Designing a minibinder against an actinomycete DUF3263 protein

The site on this target, a DUF3263 domain-containing protein from Actinomycetes, posed a problem of mixed chemistry. Neighbouring tryptophans lay on a largely helical surface rich in arginine and lysine. A binder at such a site has to cover aromatic rings while leaving nearby charges either paired or in water. The starting design was a three-helix minibinder of 66 residues.

Target sequence: MSQVMHETDRAGVLSERDAAILDFEKSWWTARVSKEQEIRDRFGLSSARYYQILNALIDRPEALEHDPLLVKRLRRLREQRHRDRSAHRLAR

Starting binder sequence: GVTLKEVLEEIFNMQDKAIEAPKPERPEMKRKIKRYVRRVLRANPELKEPLEIISSKIDEFFKELQ

A model of the two together, with the target as the first chain:
Amino acid sequence: MSQVMHETDRAGVLSERDAAILDFEKSWWTARVSKEQEIRDRFGLSSARYYQILNALIDRPEALEHDPLLVKRLRRLREQRHRDRSAHRLAR
Amino acid sequence: GVTLKEVLEEIFNMQDKAIEAPKPERPEMKRKIKRYVRRVLRANPELKEPLEIISSKIDEFFKELQ
Repeated sequence: MSQVMHETDRAGVLSERDAAILDFEKSWWTARVSKEQEIRDRFGLSSARYYQILNALIDRPEALEHDPLLVKRLRRLREQRHRDRSAHRLAR
Repeated sequence: GVTLKEVLEEIFNMQDKAIEAPKPERPEMKRKIKRYVRRVLRANPELKEPLEIISSKIDEFFKELQ
């Protein structure tokens, strides 16, 4: 078993990668290349895997503690995307 | 003067309003954000490059929102 896996899974503590992902959600706005390319370059992740991790991450209390305004904004974006999918399906 | 952090926070606030607005209003909301960026650029020409990058990311955001 990897020590990195144990440290990243500790309750109440953000891993270095998780903290970097949160910070990246702001810094990519000034990056010269696409978000997808930065995700691959910085984290070695596909976009799908990155967003899977991000969606789980922003629900954690330690993420909210790290950057409350960012996390609240990301949660609002997620909620609105859910509403857009539901509105499209229901068409009322 | 204004910092890039402050500019991004205002853009994020305006984006939140655009997301909550009815879909037909989203193009006008995008134009308002782009106008804000142009105003900041005129007042702070030293920030030209990062503001132009931010402007292109606004385009990308609204394209994906559609």

All structures and binding outcomes here were computed, and none was measured in an experiment.

In the starting model, binder helices 1 and 3 supplied most of the interface, and helix 2 added a salt bridge from its R26 to target D84. Each step introduced mutations into the parent, meaning the best design up to that point. Mutations always refer to binder residues.

Step 1. E9F/I53H changed E9 in helix 1, which had no lasting target contact, and I53 in helix 3, which rested against target T30 and R32. Predicted binding was greatly reduced, and the variant could not be placed reliably on the target. A polar ring may have been a poor substitute for isoleucine, although the two mutations could not be judged separately.

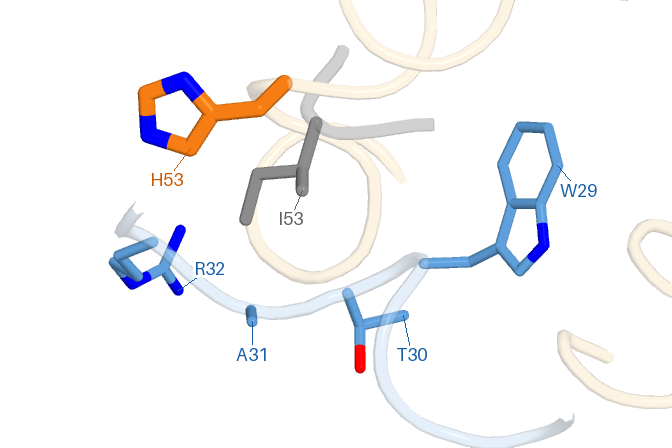
I53H beside target T30 and R32, with the old side chain in gray, the new one in orange and target residues in blue. These views use one predicted model apiece and draw its polar contacts as dashes; a bond that most other predictions lack is treated as absent in the text.

Step 2. L8Y replaced a helix 1 leucine that lay against target W29. This sharply reduced predicted binding and left no dependable model of the complex. Tyrosine is longer, more rigid and polar at its tip, so it probably did not fit the space that leucine occupied beside the indole ring.

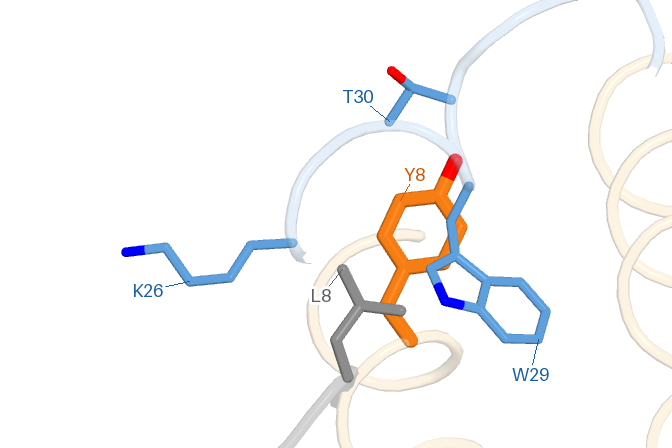
L8Y with target K26, W29 and T30.

Step 3. F12Y/E49Q added a hydroxyl to F12, which sat in helix 1 against target K26, W29 and R73, and neutralized E49 in helix 3, the salt-bridge partner of target R32. The result was a large reduction in predicted binding. No convincing bound arrangement emerged, and either crowding around the ring or loss of the charge pair could have been responsible.

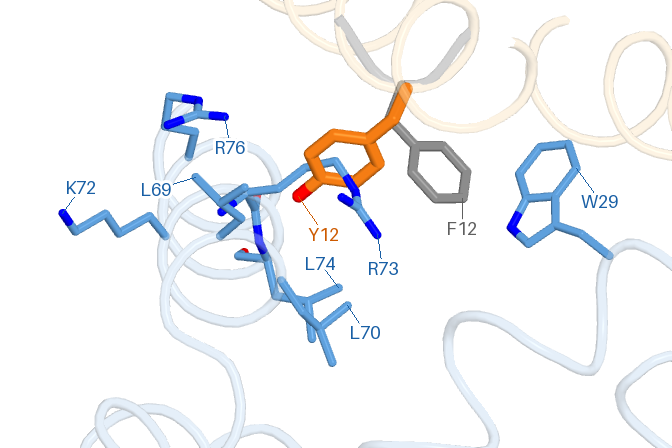
F12Y overlaid on the parent's pose, near target W29, L70 and R73.

Step 4. I53G removed the side chain that met target T30 and R32. Predicted binding was severely reduced, and the binder's position became uncertain. Glycine offers almost no packing surface and also destabilizes helices, so the cost may have come from the interface, from helix 3 itself or from both.

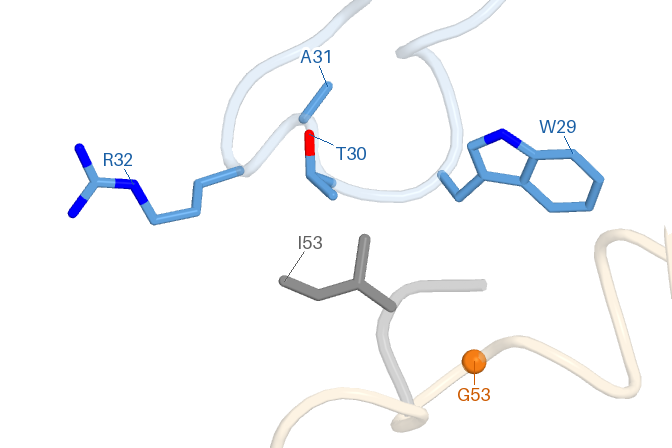
I53G next to target T30, A31 and R32.

Step 5. F12G took away the ring that lay among target K26, W29 and R73. Here too predicted binding was greatly reduced, with no trustworthy complex to inspect. A phenyl ring can cover both an indole and the hydrocarbon stems of lysine and arginine, and glycine presumably left that surface bare while loosening helix 1.

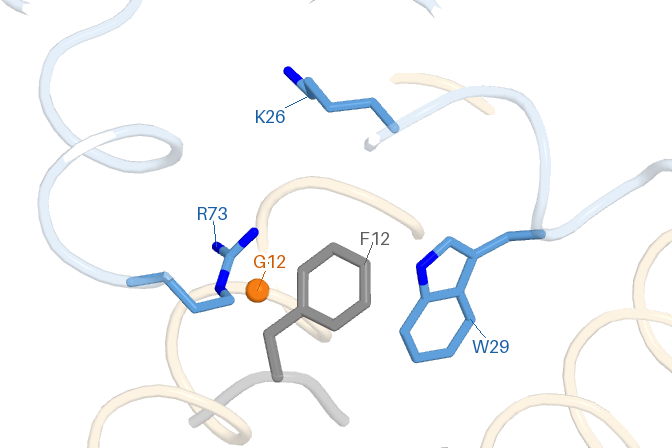
F12G among target K26, W29 and R73.

Step 6. F12V/D16W put a small branched side chain in place of the same ring, and a tryptophan one helical turn along, where D16 had formed a salt bridge with target R76. Together they strongly reduced predicted binding, and the binder found no well-defined position. Valine may have been too short and tryptophan too bulky or missing a useful charge, but their shares were unknown.

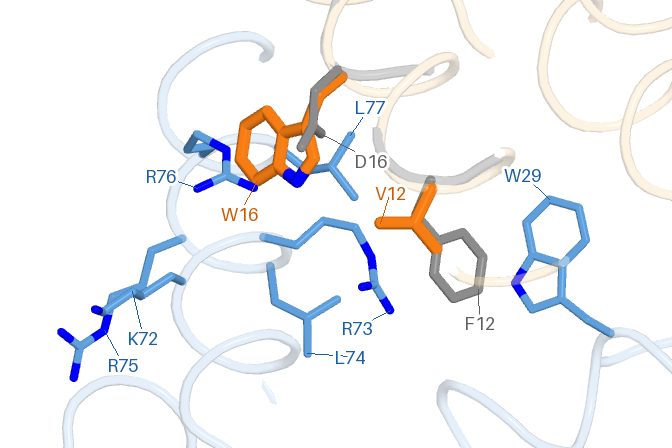
F12V/D16W superimposed on the parent's pose, with target W29, R73 and R76.

Step 7. F12I/K57M exchanged the F12 ring for isoleucine and altered K57 in helix 3, which ran along target W28 and W29 and hydrogen-bonded to the backbone of target A31 and V33. Predicted binding was reduced by a wide margin. The new contacts could not be established. Methionine resembles the lysine stem but cannot donate those hydrogen bonds, a plausible cost alongside the loss of the ring.

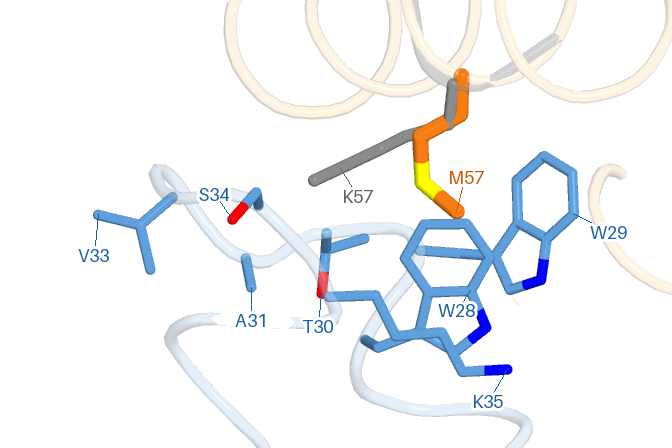
K57M laid onto the parent's pose, beside target W28, W29, A31 and V33.

Step 8. F12E/I54W placed an acid where F12 had met target K26, W29 and R73, and enlarged I54, a helix 3 residue touching target T30. A steep reduction in predicted binding followed, without a credible bound model. Despite the nearby positive charges, glutamate may have been a poor cover for target W29, though the added bulk at binder position 54 could also have mattered.

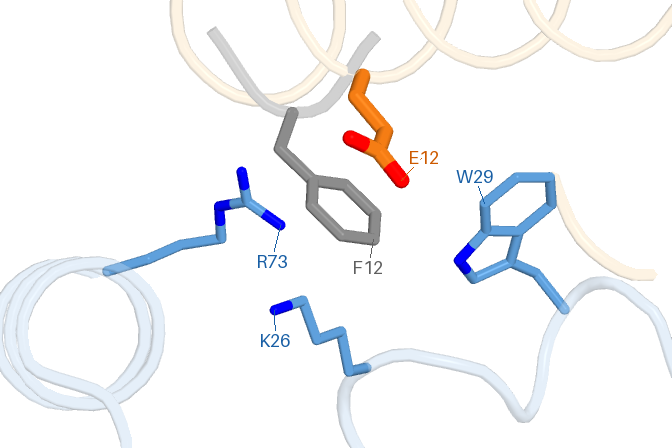
F12E with target K26, W29 and R73.

Step 9. F12Y, this time alone, added just a hydroxyl to the ring contacting target K26, W29 and R73. Predicted binding was greatly reduced and no reliable placement remained, so this mutation was sufficient to explain step 3. The ring probably occupied a snug, nonpolar space with no room or partner for a hydroxyl. The starting design was still the parent.

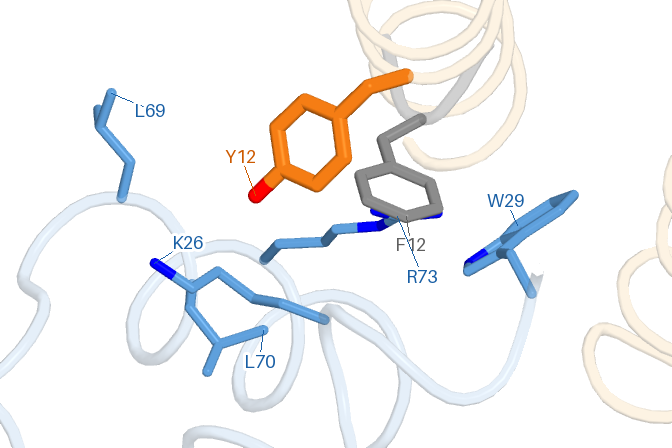
F12Y surrounded by target K26, W29, L69, L70 and R73.

Step 10. E64M changed a glutamate near the end of helix 3 that had made no persistent contact with the target. Predicted binding improved. The methionine settled against target W28, suggesting that a flexible nonpolar side chain could cover aromatic surface that a carboxylate, preferring water, had left unused. This variant became the parent.

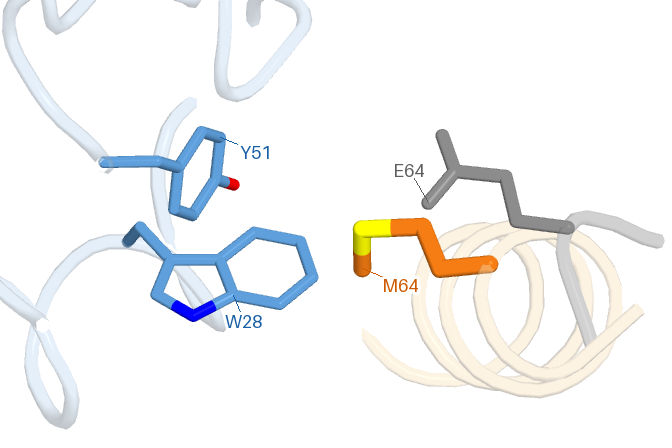
E64M near target W28 and Y51.

Step 11. V2I/Q15N enlarged V2, a loop residue with no regular target contact, and shortened Q15, which leaned on target W29 from helix 1. The pair improved predicted binding and was carried forward. I2 stayed off the target and N15 only grazed target W29, while binder I11 now packed against that tryptophan. The shorter amide may have let a more hydrophobic neighbour reach the ring, but neither mutation was tested alone.

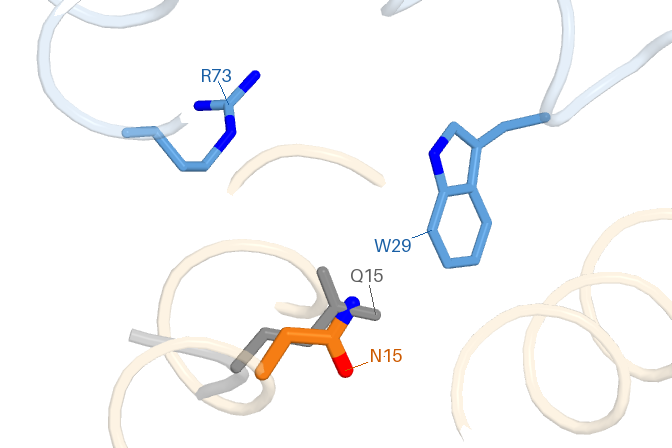
Q15N beside target W29 and R73.

Step 12. L47K/F61W put a charge on a loop residue that did not engage the target, and enlarged F61 in helix 3, which in this parent touched target W29. Predicted binding was improved, and both mutations were kept. W61 spanned target W28 and W29, whereas K47 made no stable contact. Elsewhere, binder D16 gained a salt bridge to target R73, and binder I19 lost contact with target R76. Broader aromatic packing was a likely reason for the gain, although the loop mutation may have contributed.

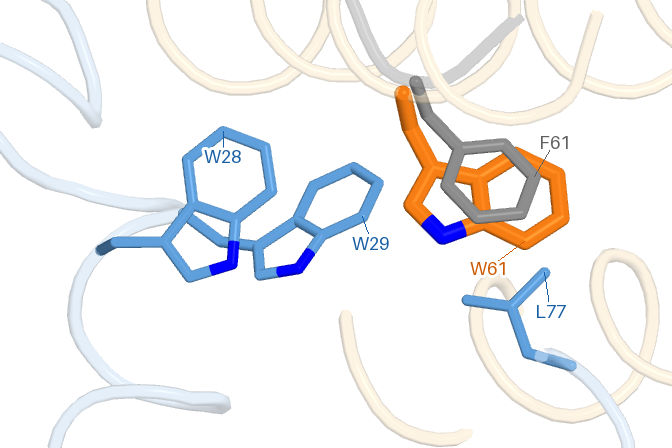
F61W with target W28, W29 and L77.

Step 13. W61F/M64A shrank both W61, which covered target W28 and W29, and M64, which by now lay against target W28 and K35. Predicted binding was reduced, so the parent was retained. F61 touched target W29 and L77, A64 fell short of the target, and the bridge from binder D16 to target R73 disappeared. Neither mutated position reached target W28 any longer, which supported the idea that covering this ring was useful.

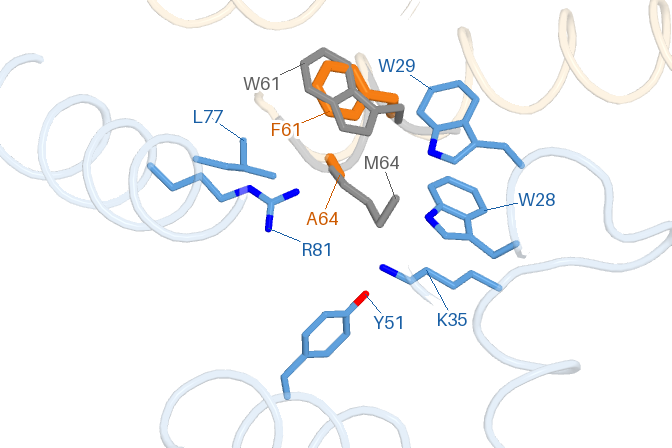
W61F/M64A facing target W28, W29, K35 and L77.

Step 14. K57V replaced the lysine that lay along target W28 and W29 and bonded to the backbone of target A31 and V33. On its own it drastically reduced predicted binding, leaving the bound arrangement unresolved. Valine lacks lysine's reach and its amino group, and is less suited to a helix. Methionine in step 7 also lacked that group, consistent with a role for the backbone hydrogen bonds.

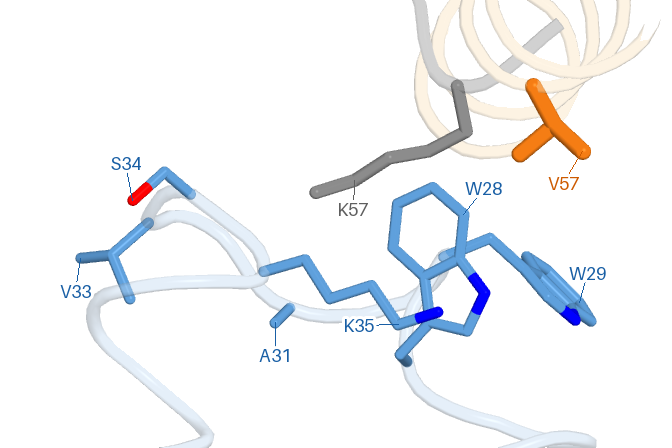
K57V with target W28, W29, A31 and V33.

Step 15. N13Q/I54F lengthened N13, a helix 1 residue without a settled target contact, and put a ring where I54 had touched target T30. Predicted binding was essentially unchanged, and the mutations were not kept. Q13 remained free, while F54 met target W29. Binder I19 and E20 engaged target R76 through packing and a salt bridge respectively, and binder K57 gained a hydrogen bond to the backbone of target W28. The contacts did not explain why these additions brought no net benefit.

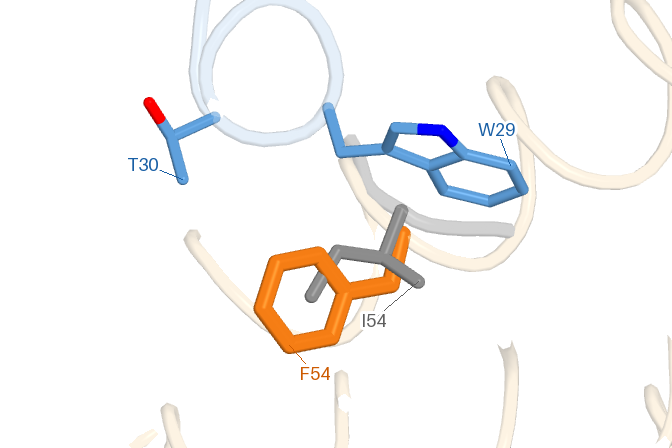
I54F next to target W29 and T30.

Step 16. D16Y/I54P replaced the aspartate that paired with target R73 and R76, together with the isoleucine against target T30. Predicted binding was heavily reduced, and no dependable complex was obtained. Proline lacks the backbone NH that a helix uses for hydrogen bonding, so it may have disrupted helix 3. Losing the acid beside the arginines was another possible cause.

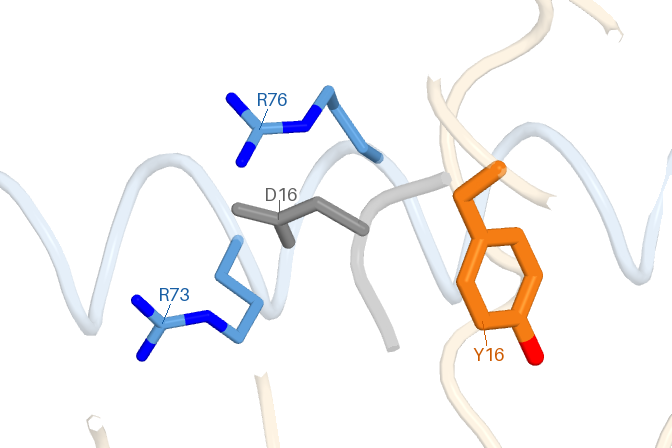
D16Y overlaid on the parent's pose, with target R73 and R76.

Step 17. E49Q, now alone, removed the charge that paired with target R32. It left predicted binding about the same, and the parent stood. Glutamine only brushed the arginine, which suggested that the salt bridge had contributed little, as is common when water competes for both partners.

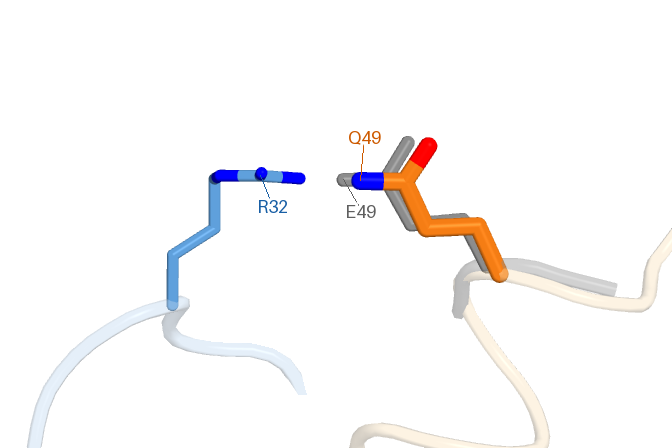
E49Q beside target R32.

Step 18. E49D kept the negative charge that faced target R32 but shortened the side chain by one carbon. Again predicted binding was effectively unchanged, and E49 was retained. Aspartate made no sustained contact with the target, further evidence that this bridge was dispensable.

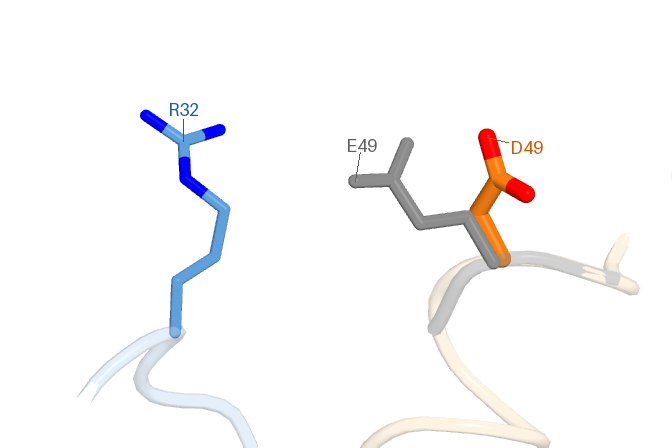
E49D with target R32.

Step 19. E20G removed a helix 1 side chain that had only skimmed target R76. There was no appreciable change in predicted binding, and the mutation was not adopted. G20 made glancing contact with target Q80, binder I19 packed against target R76, and binder D16 lost its bridge to target R73. These shifts may have cancelled out, or each may have mattered little.

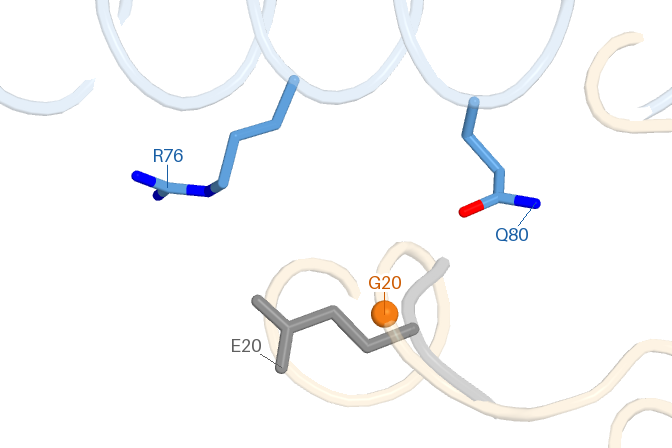
E20G near target R76 and Q80.

The best design overall was the one made in step 12, carrying V2I/Q15N/L47K/F61W/E64M. Its predicted binding was greatly improved over the start, and its interface was modelled with confidence.

Final binder sequence: GITLKEVLEEIFNMNDKAIEAPKPERPEMKRKIKRYVRRVLRANPEKKEPLEIISSKIDEWFKMLQ

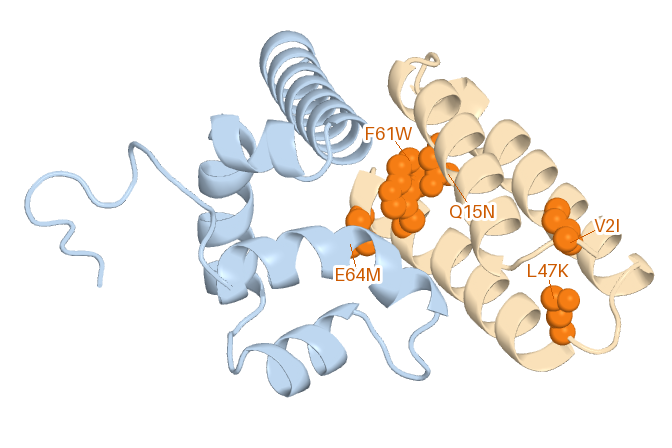
The final complex, with the target in pale blue, the binder in pale orange and side chains that differ from the start as orange spheres.

The predictions favored, above all, a binder that covered target W28 and W29 with closely fitting side chains. On helix 1, this meant leucine at position 8, where tyrosine was not tolerated, and phenylalanine at 12, where even an added hydroxyl was costly. On helix 3, it meant isoleucine at 53 against target T30, and lysine at 57, with its stem along the tryptophans and its tip bonded to the target backbone. Methionine at 64 extended the cover over target W28. Tryptophan at 61 and asparagine at 15 also belonged to the favored design, though each arrived with a second mutation.

Among the binder's acids, D16 seemed worth keeping opposite target R73 and R76, although it was never mutated alone, whereas E49 and E20 could be changed with little predicted effect. Position 54 accommodated either isoleucine or phenylalanine. The predictions argued against glycine at the packing positions 12 and 53, a short nonpolar residue at 57, shrinking 61 and 64 together and, less directly, proline within helix 3.